User: The target is an NADPH-dependent FMN reductase-like domain-containing protein: MSFIVTGVVGNPRPNSKTFAAAVSLVEKVAEAIGAEALSPIDLASYGGRALDYSDSELIDRRHELSTSRVLVIATPVYKGSYTGMLKAFLDGYAADALSATRTIPLTIAASAQHSLAGSTHLQPLLDELGAISPAGGLFLPDATAADPDARDALFDSWIDARRALLSASGVAA

The starting minibinder is: SEREAKRRFLRYQIIVFRRQVRHLYQLVRINEGAGNDDKVARKKERIKVRKEYIDLFFRMLKE

The predicted pose of the binder on its target:
Amino acid sequence: MSFIVTGVVGNPRPNSKTFAAAVSLVEKVAEAIGAEALSPIDLASYGGRALDYSDSELIDRRHELSTSRVLVIATPVYKGSYTGMLKAFLDGYAADALSATRTIPLTIAASAQHSLAGSTHLQPLLDELGAISPAGGLFLPDATAADPDARDALFDSWIDARRALLSASGVAA
Amino acid sequence: SEREAKRRFLRYQIIVFRRQVRHLYQLVRINEGAGNDDKVARKKERIKVRKEYIDLFFRMLKE
């Protein structure tokens, strides 16, 4: 069976630029490493259910994401950080629950002053859950996220530069 | 340049992963003292994986 690449999107509004970016990045990474792409989970679909840790559908979603080879964690930057929606969902994981997956933090903001939100805030959260991000993460300006051609060119360039890190299948799970 | 940016990224990753390894060694010591063998084993596996990536980062810097 091939590896899985998938994602989760923390934007509280459905069908966001963040969701479209996550779909594209998941597909491109999966193609680059010969894996199967599964559509990212759009947390906007669940709303306040993200806070109900007994919700059986979200328990299943958390488990499914934790078994992926690569997991794109996508969020707009709110207050210099990830969204409360994403945090609520991720708080449902036990310690070390993401230790088998490689995460790619993807952050989107209007201002470049927030370009370090992924490394400063999101990455430490993922580290606490046991994840690693060997290829690092991505920051998109809003204007780039809104322009599919520019967005996808940036993703292609990023993947080309990091292909060996994305496809390092000999590194233990 | 793209080459310079890639090299800065790889050096940064080595720093980050080495810090994580140091922290994981501290957690191994804590869990060994508490007799929690399952947590020790999981932390040691996480150390191993990170060291393998550190080796890969160094190899890519030599390219």

All structures and binding outcomes here are predictions from modeling, not measurements.

I'm tempted to drop Phe9→Glu + Phe17→Ser + Tyr53→Gln. Would I miss a better binder?

Reply: No, drop it; predicted binding declines sharply, and no reliable pose emerges. On binder helix 1, Phe9 packs against target Ala135, Gly136, Arg162 and Leu165, and Phe17 against Pro134. On helix 2, Tyr53 covers target Ile132, Pro134 and Val171 and hydrogen-bonds to Arg102. Polar replacements probably cannot cover this largely nonpolar surface.

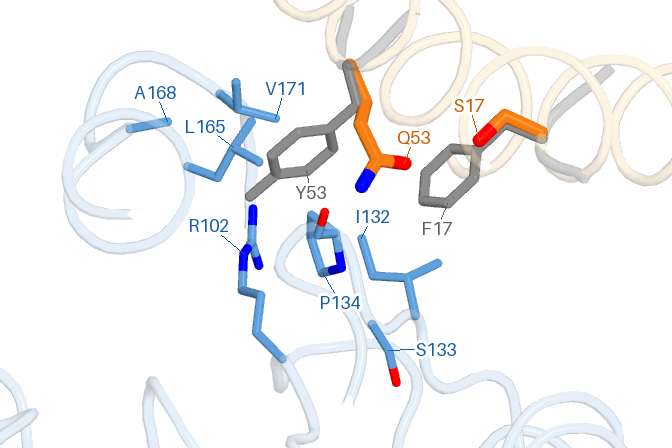
Tyr53→Gln + Phe17→Ser overlaid on the earlier pose, with old side chains gray, new ones orange, and target residues including Arg102 and Pro134 blue. Here and below, any dashes link polar atoms that lie close in one sampled model; the discussion ignores those that don't recur across predictions.

User: Suppose someone swaps in Glu45→Asp + Glu52→Ser + Leu56→Glu. Is that an upgrade?

Reply: No, a predicted downgrade. Along helix 2, Asp45 loses a faint contact with target Ala172, while Ser52 and Glu56 only graze target Val171 and Leu165, where their predecessors pack. Binder Tyr53 also loses Val171.

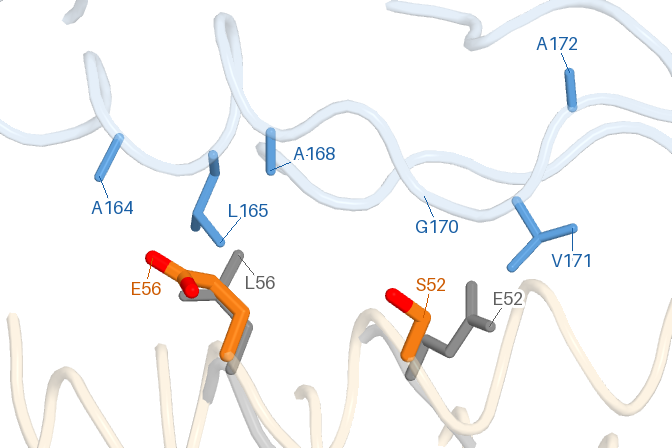
Leu56→Glu + Glu52→Ser near target Leu165 and Val171.

User: Does Phe9→Asp + Lys43→Leu + Glu52→Leu gain or lose affinity against the current lead?

Reply: It loses much of its predicted affinity. Asp9 merely brushes target Arg162, Leu43 cannot keep lysine's salt bridge to target Asp96, and Leu52 leaves target Val171. Both packing and charge pairing appear to suffer.

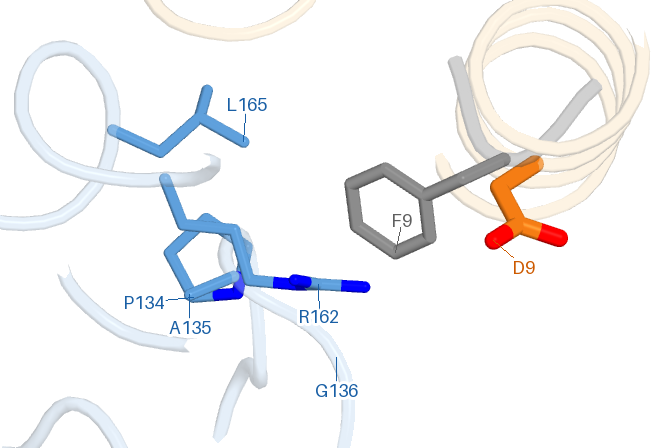
Phe9→Asp near target Ala135, Arg162 and Leu165.

User: Does Lys6→Arg + His23→Tyr + Val49→Ile make a better binder?

Reply: No, predicted binding is about the same, so the starting design stays. Arg6 and Tyr23 make no lasting contact, and Ile49 only skims target Ala172, where valine packs. Gains elsewhere, including binder Phe17 against target Ile132, may compensate.

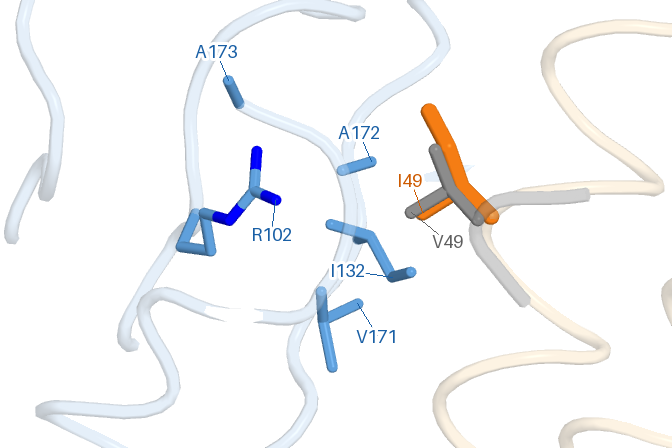
Val49→Ile near target Ile132, Val171 and Ala172.

User: What would you anticipate from Glu2→Val + Phe9→Tyr + Tyr53→Ile?

Reply: A steep predicted decline, with no dependable pose. Glu2 only grazes target Ser157, so the other edits are likelier causes. Ile53 lacks the ring and the hydroxyl that reaches target Arg102, while Tyr9 adds a hydroxyl at a packed site.

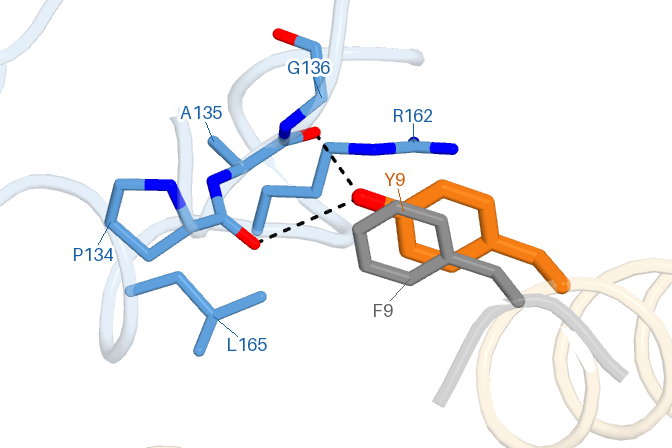
Phe9→Tyr near target Ala135, Gly136 and Leu165.

User: Is Leu10→Phe + Glu52→Asn + Leu56→Val + Met60→Ala an upgrade or a downgrade?

Reply: A large predicted downgrade. Phe10 packs more fully against target Leu165, but the shorter helix 2 side chains give up most of their contact with target Ala164, Leu165 and Val171, apparently outweighing that gain.

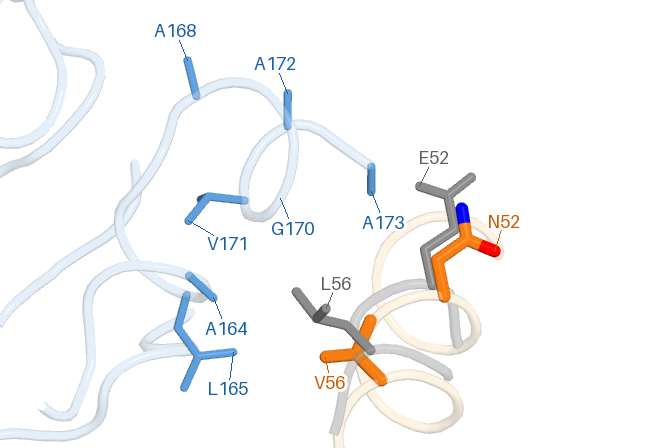
Leu56→Val + Glu52→Asn near target Leu165 and Val171.

User: Would skipping Glu2→Asn + Phe9→Arg + Tyr53→Gln + Leu56→Ala mean missing a better binder?

Reply: No, predicted binding falls steeply, and the placement is uncertain. The edits remove three side chains that cover target Pro134 or Leu165, and Arg9 may bring a positive charge close to target Arg162.

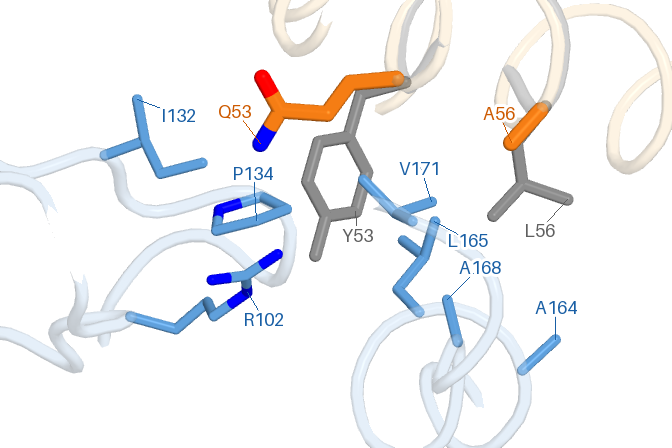
Tyr53→Gln + Leu56→Ala overlaid on the earlier pose, near target Pro134 and Leu165.

User: Would swapping in Phe9→Asn + Gln20→Asn + Glu45→Leu be an upgrade?

Reply: No, a major predicted downgrade. Small, polar Asn9 keeps only traces of the ring's packing. Asn20, one carbon shorter than glutamine, loses the hydrogen bond to target Asp127, and Leu45 finds no steady partner.

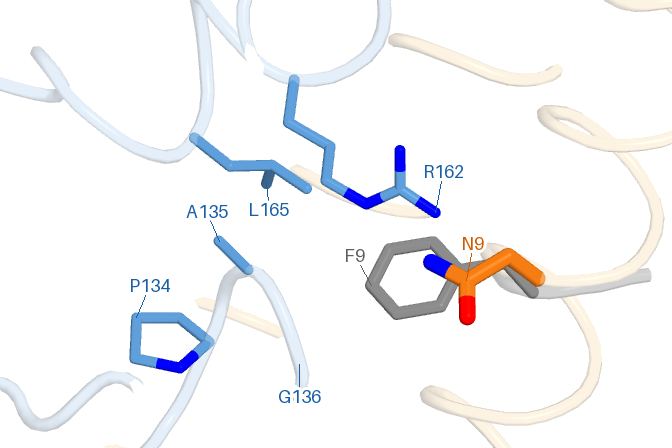
Phe9→Asn near target Ala135 and Arg162.

User: Explain whether Phe9→Met + His23→Arg + Lys43→Tyr + Val49→Arg gains or loses affinity.

Reply: It gains predicted affinity and becomes the current lead. Where Val49 rests on target Ala172, the longer Arg49 hydrogen-bonds to the target's Ser99 backbone and lies against Ile132. Flexible, nonpolar Met9 keeps the packing on target Arg162 and Leu165. Arg23 and Tyr43 make no steady contact, Lys43's salt bridge disappears, and binder Leu56 leaves target Leu165. Arg49 plausibly drives the gain, but this round does not isolate it.

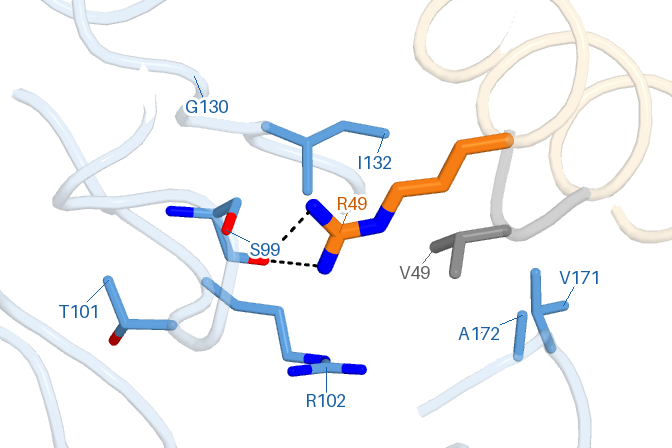
Val49→Arg near target Ser99, Gly130 and Ile132.

User: Does adding Gln26→Gly + Arg46→Leu + Arg50→Lys make it a better binder?

Reply: Yes, predicted binding improves, making this the current lead. Leu46 trades arginine's backbone hydrogen bonds and salt bridge to target Asp96 for packing on target Asp127 and Ile132. Lys50 keeps the salt bridge to Asp127, and position 26 stays out of contact. Elsewhere, binder Arg23 now packs against target Pro124, Arg42 against target Ala95, and Tyr43 hydrogen-bonds to target Glu128. The smaller side chains may let their neighbors settle closer.

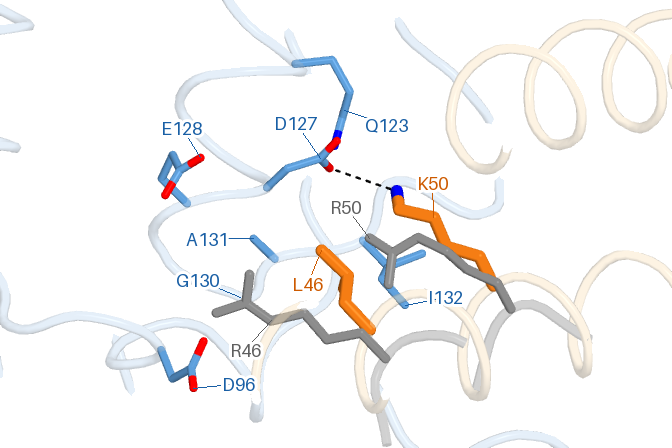
Arg46→Leu + Arg50→Lys near target Asp96, Asp127 and Ile132.

User: What outcome would you expect from Gln13→Arg + Arg42→Gly + Leu46→Phe?

Reply: A large predicted decline. The pose shifts, and Arg13 gains a salt bridge to target Asp127 but loses glutamine's hydrogen bond to the Pro134 backbone. Gly42 gives up target Ala95 and Asp96, while bulky Phe46 moves from target Asp127 and Ile132 to Ser99.

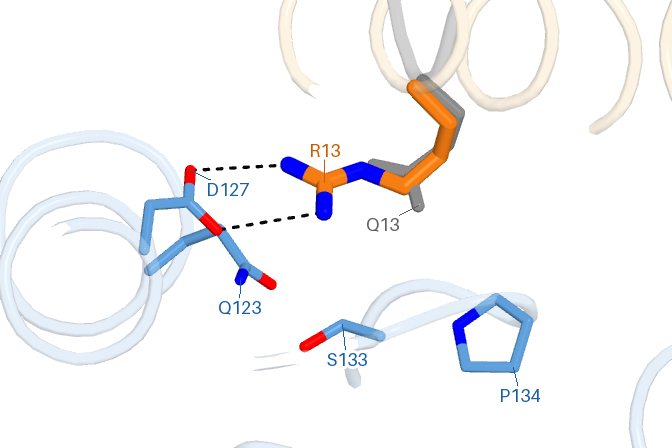
Gln13→Arg near target Asp127 and Pro134, with the old binder overlaid on the new pose.

User: Is Arg23→Lys + Arg49→Glu + Tyr53→Phe an upgrade or a downgrade?

Reply: A severe predicted downgrade. Lys23 keeps the charge yet loses arginine's packing on target Pro124 and its salt bridge to Asp127. Glu49 loses the bonds to the target's Ser99 and Gly130 backbone, probably because it cannot donate hydrogen bonds. Phe53 still covers target Ile132 and Pro134 in a shifted pose.

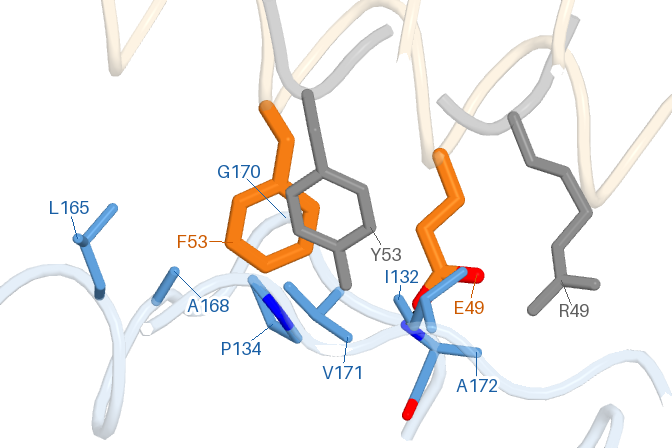
Tyr53→Phe + Arg49→Glu near target Ile132, Pro134 and Val171.

User: Can I drop Gln20→Val + Arg23→Gln + Glu52→Asp + Phe57→Asp without missing a better binder?

Reply: Yes, predicted binding is far weaker, with no convincing pose. Neutral Gln23 cannot form the salt bridge to target Asp127, and Asp57 puts a charge where helix 2 packs a ring against target Leu165. Either could contribute.

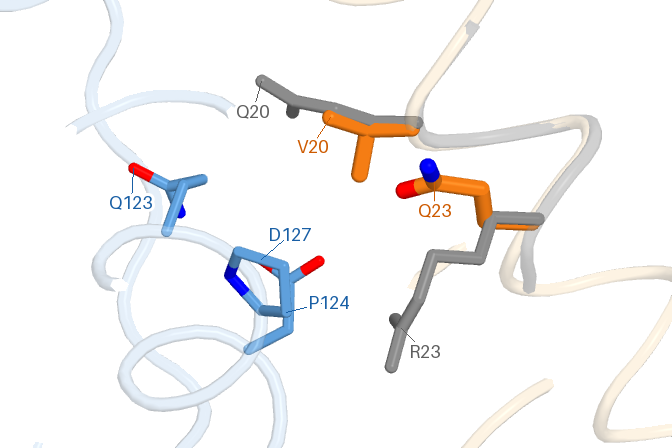
Arg23→Gln + Gln20→Val overlaid on the earlier pose, near target Gln123, Pro124 and Asp127.

User: Suppose Met9→Trp + Phe17→Met + Leu46→Ser + Tyr53→Trp goes in. An upgrade?

Reply: No, a large predicted downgrade. Both tryptophans make broad contacts, but in a different pose, perhaps forced by their bulk. Trp9 leaves target Arg162 and Leu165, Met17 loses target Ser133 and Pro134, and Ser46 exchanges packing for a hydrogen bond to target Asp96.

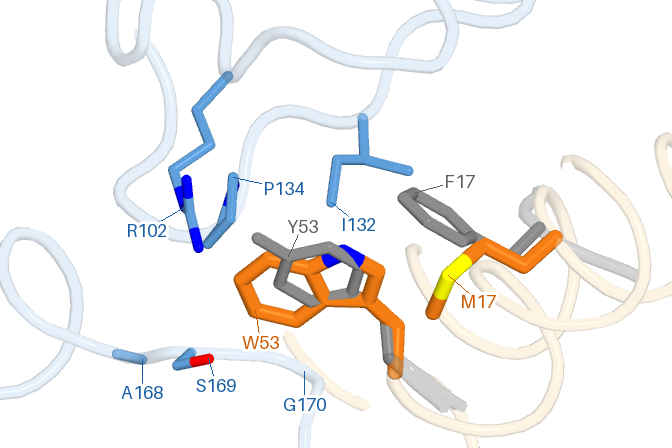
Tyr53→Trp + Phe17→Met near target Ile132 and Pro134, with the old binder overlaid on the new pose.

User: Does Lys6→Tyr + Tyr43→His + Glu52→Trp + Tyr53→Trp gain or lose affinity?

Reply: It loses heavily in predicted affinity. The pose shifts, Tyr6 takes over target Arg162 and Leu165 from Met9, and His43 loses the hydrogen bond to target Glu128. Both tryptophans pack against the target, so added bulk seems a poor substitute for the original fit.

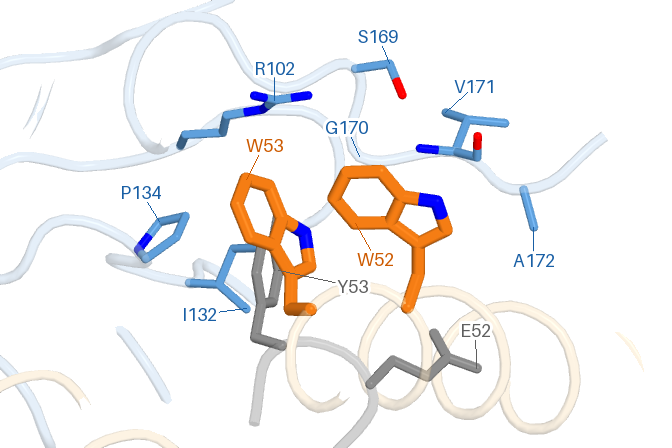
Tyr53→Trp + Glu52→Trp near target Arg102, Pro134 and Val171.

User: Does Met9→Val + Phe17→Lys + Arg42→Gln + Arg49→His improve the binder?

Reply: No, it is predicted to be far worse and cannot be placed reliably. Lys17 brings charge where a ring covers target Ile132 and Pro134, while Val9 and His49 may be too short to reach their predecessors' partners.

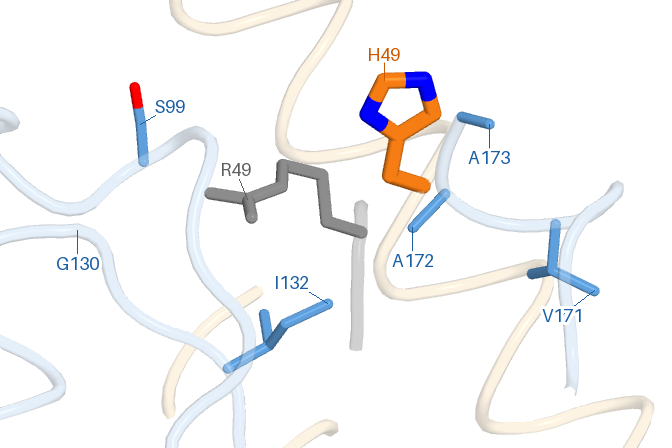
Arg49→His near target Ser99, Gly130 and Ile132.

User: What would you anticipate with Arg23→Glu + Arg49→Gly + Leu56→Tyr?

Reply: A sharp predicted decline. Glu23 loses the salt bridge to target Asp127 and may be repelled by it. Gly49 forfeits arginine's bonds to the target backbone and could loosen helix 2. Tyr56 gains packing on target Ala168, apparently too little to compensate.

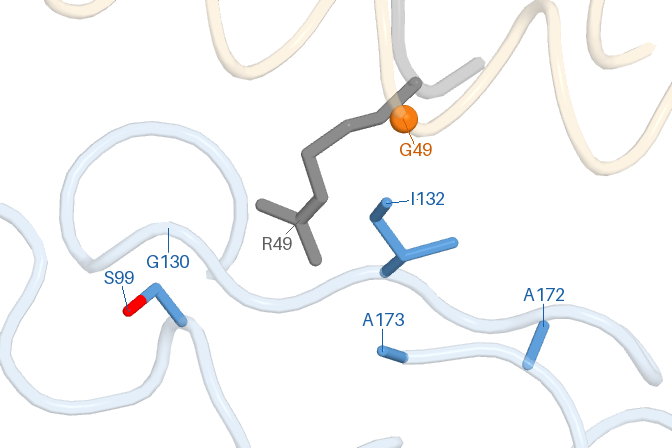
Arg49→Gly near target Ser99, Gly130 and Ile132.

User: Is Lys6→Arg + Met9→Leu + Leu24→Val + Phe57→Ser an upgrade or a downgrade?

Reply: A large predicted downgrade. Arg6 and Leu9 pack against target Ala161, but Leu9 loses target Leu165 and Ser57 only brushes it. Binder Gln13 also loses its bond to the target backbone. Uncovering Leu165 is a likely cost.

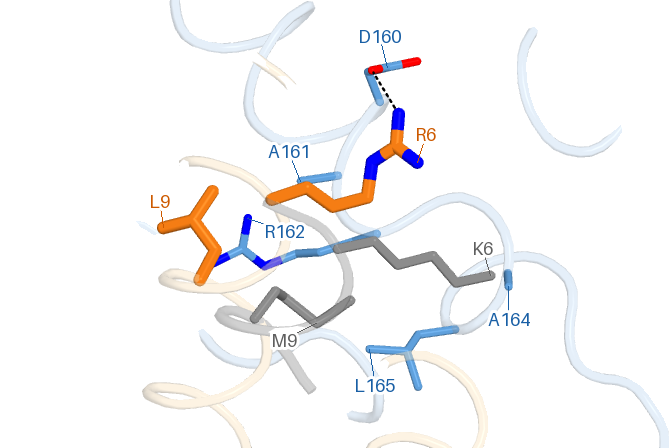
Met9→Leu + Lys6→Arg near target Ala161, Arg162 and Leu165.

User: I'm tempted to drop Leu24→Phe + Tyr53→Trp + Leu56→Tyr + Phe57→Asp. Would I miss a better binder?

Reply: No, predicted binding falls far below the current lead's. Without a trustworthy pose the cause is uncertain, but larger rings may crowd the interface, and Asp57 removes nonpolar cover from target Leu165.

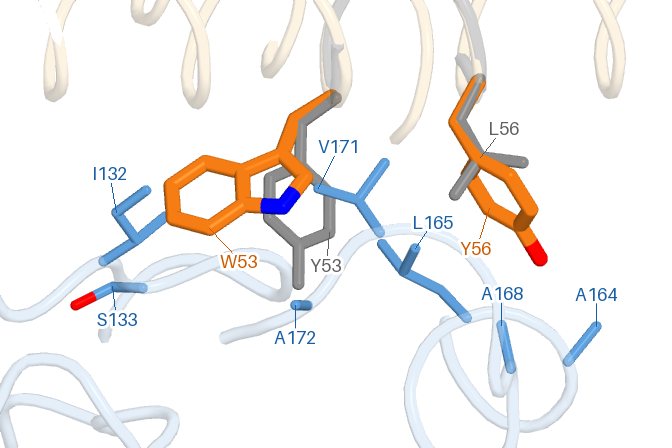
Tyr53→Trp + Leu56→Tyr overlaid on the earlier pose, near target Ile132, Leu165 and Ala168.

User: Which design is best overall?

Reply: The design from round ten, which also carries round nine's edits, is predicted to bind far better than the start, with a confidently modeled interface: SEREAKRRMLRYQIIVFRRQVRRLYGLVRINEGAGNDDKVARYKELIKRKKEYIDLFFRMLKE

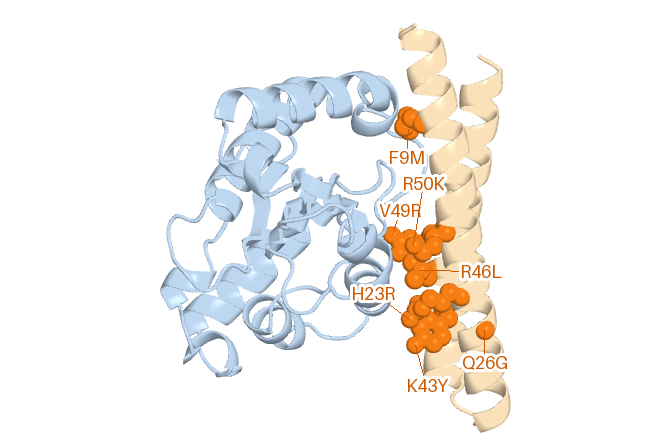
The final complex, with the target pale blue, the binder pale orange and side chains that differ from the start as orange spheres.

User: What does this target want from a binder?

Reply: The predictions favor nonpolar cover on two target patches. Binder Phe17, Leu46 and Tyr53 cover the loop from Ile132 to Pro134, while binder Met9, Phe57 and Met60 surround helical Leu165.

Around that core, they favor positive side chains, Arg23 and Lys50, paired with target Asp127. Hydrogen-bond donors also feature: Gln13 for the target's Pro134 backbone, Arg49 for its Ser99 and Gly130 backbone, and Tyr43 for its Glu128. Binder Arg42 and Glu52 add packing at the edges.

They disfavor charged or small polar residues at binder positions 9, 17 and 57, added tryptophans, and replacing Arg23 or Arg49. Every variant lacking Tyr53 fares far worse, even with another aromatic there. Because the edits always come in groups, each single-position preference remains an inference.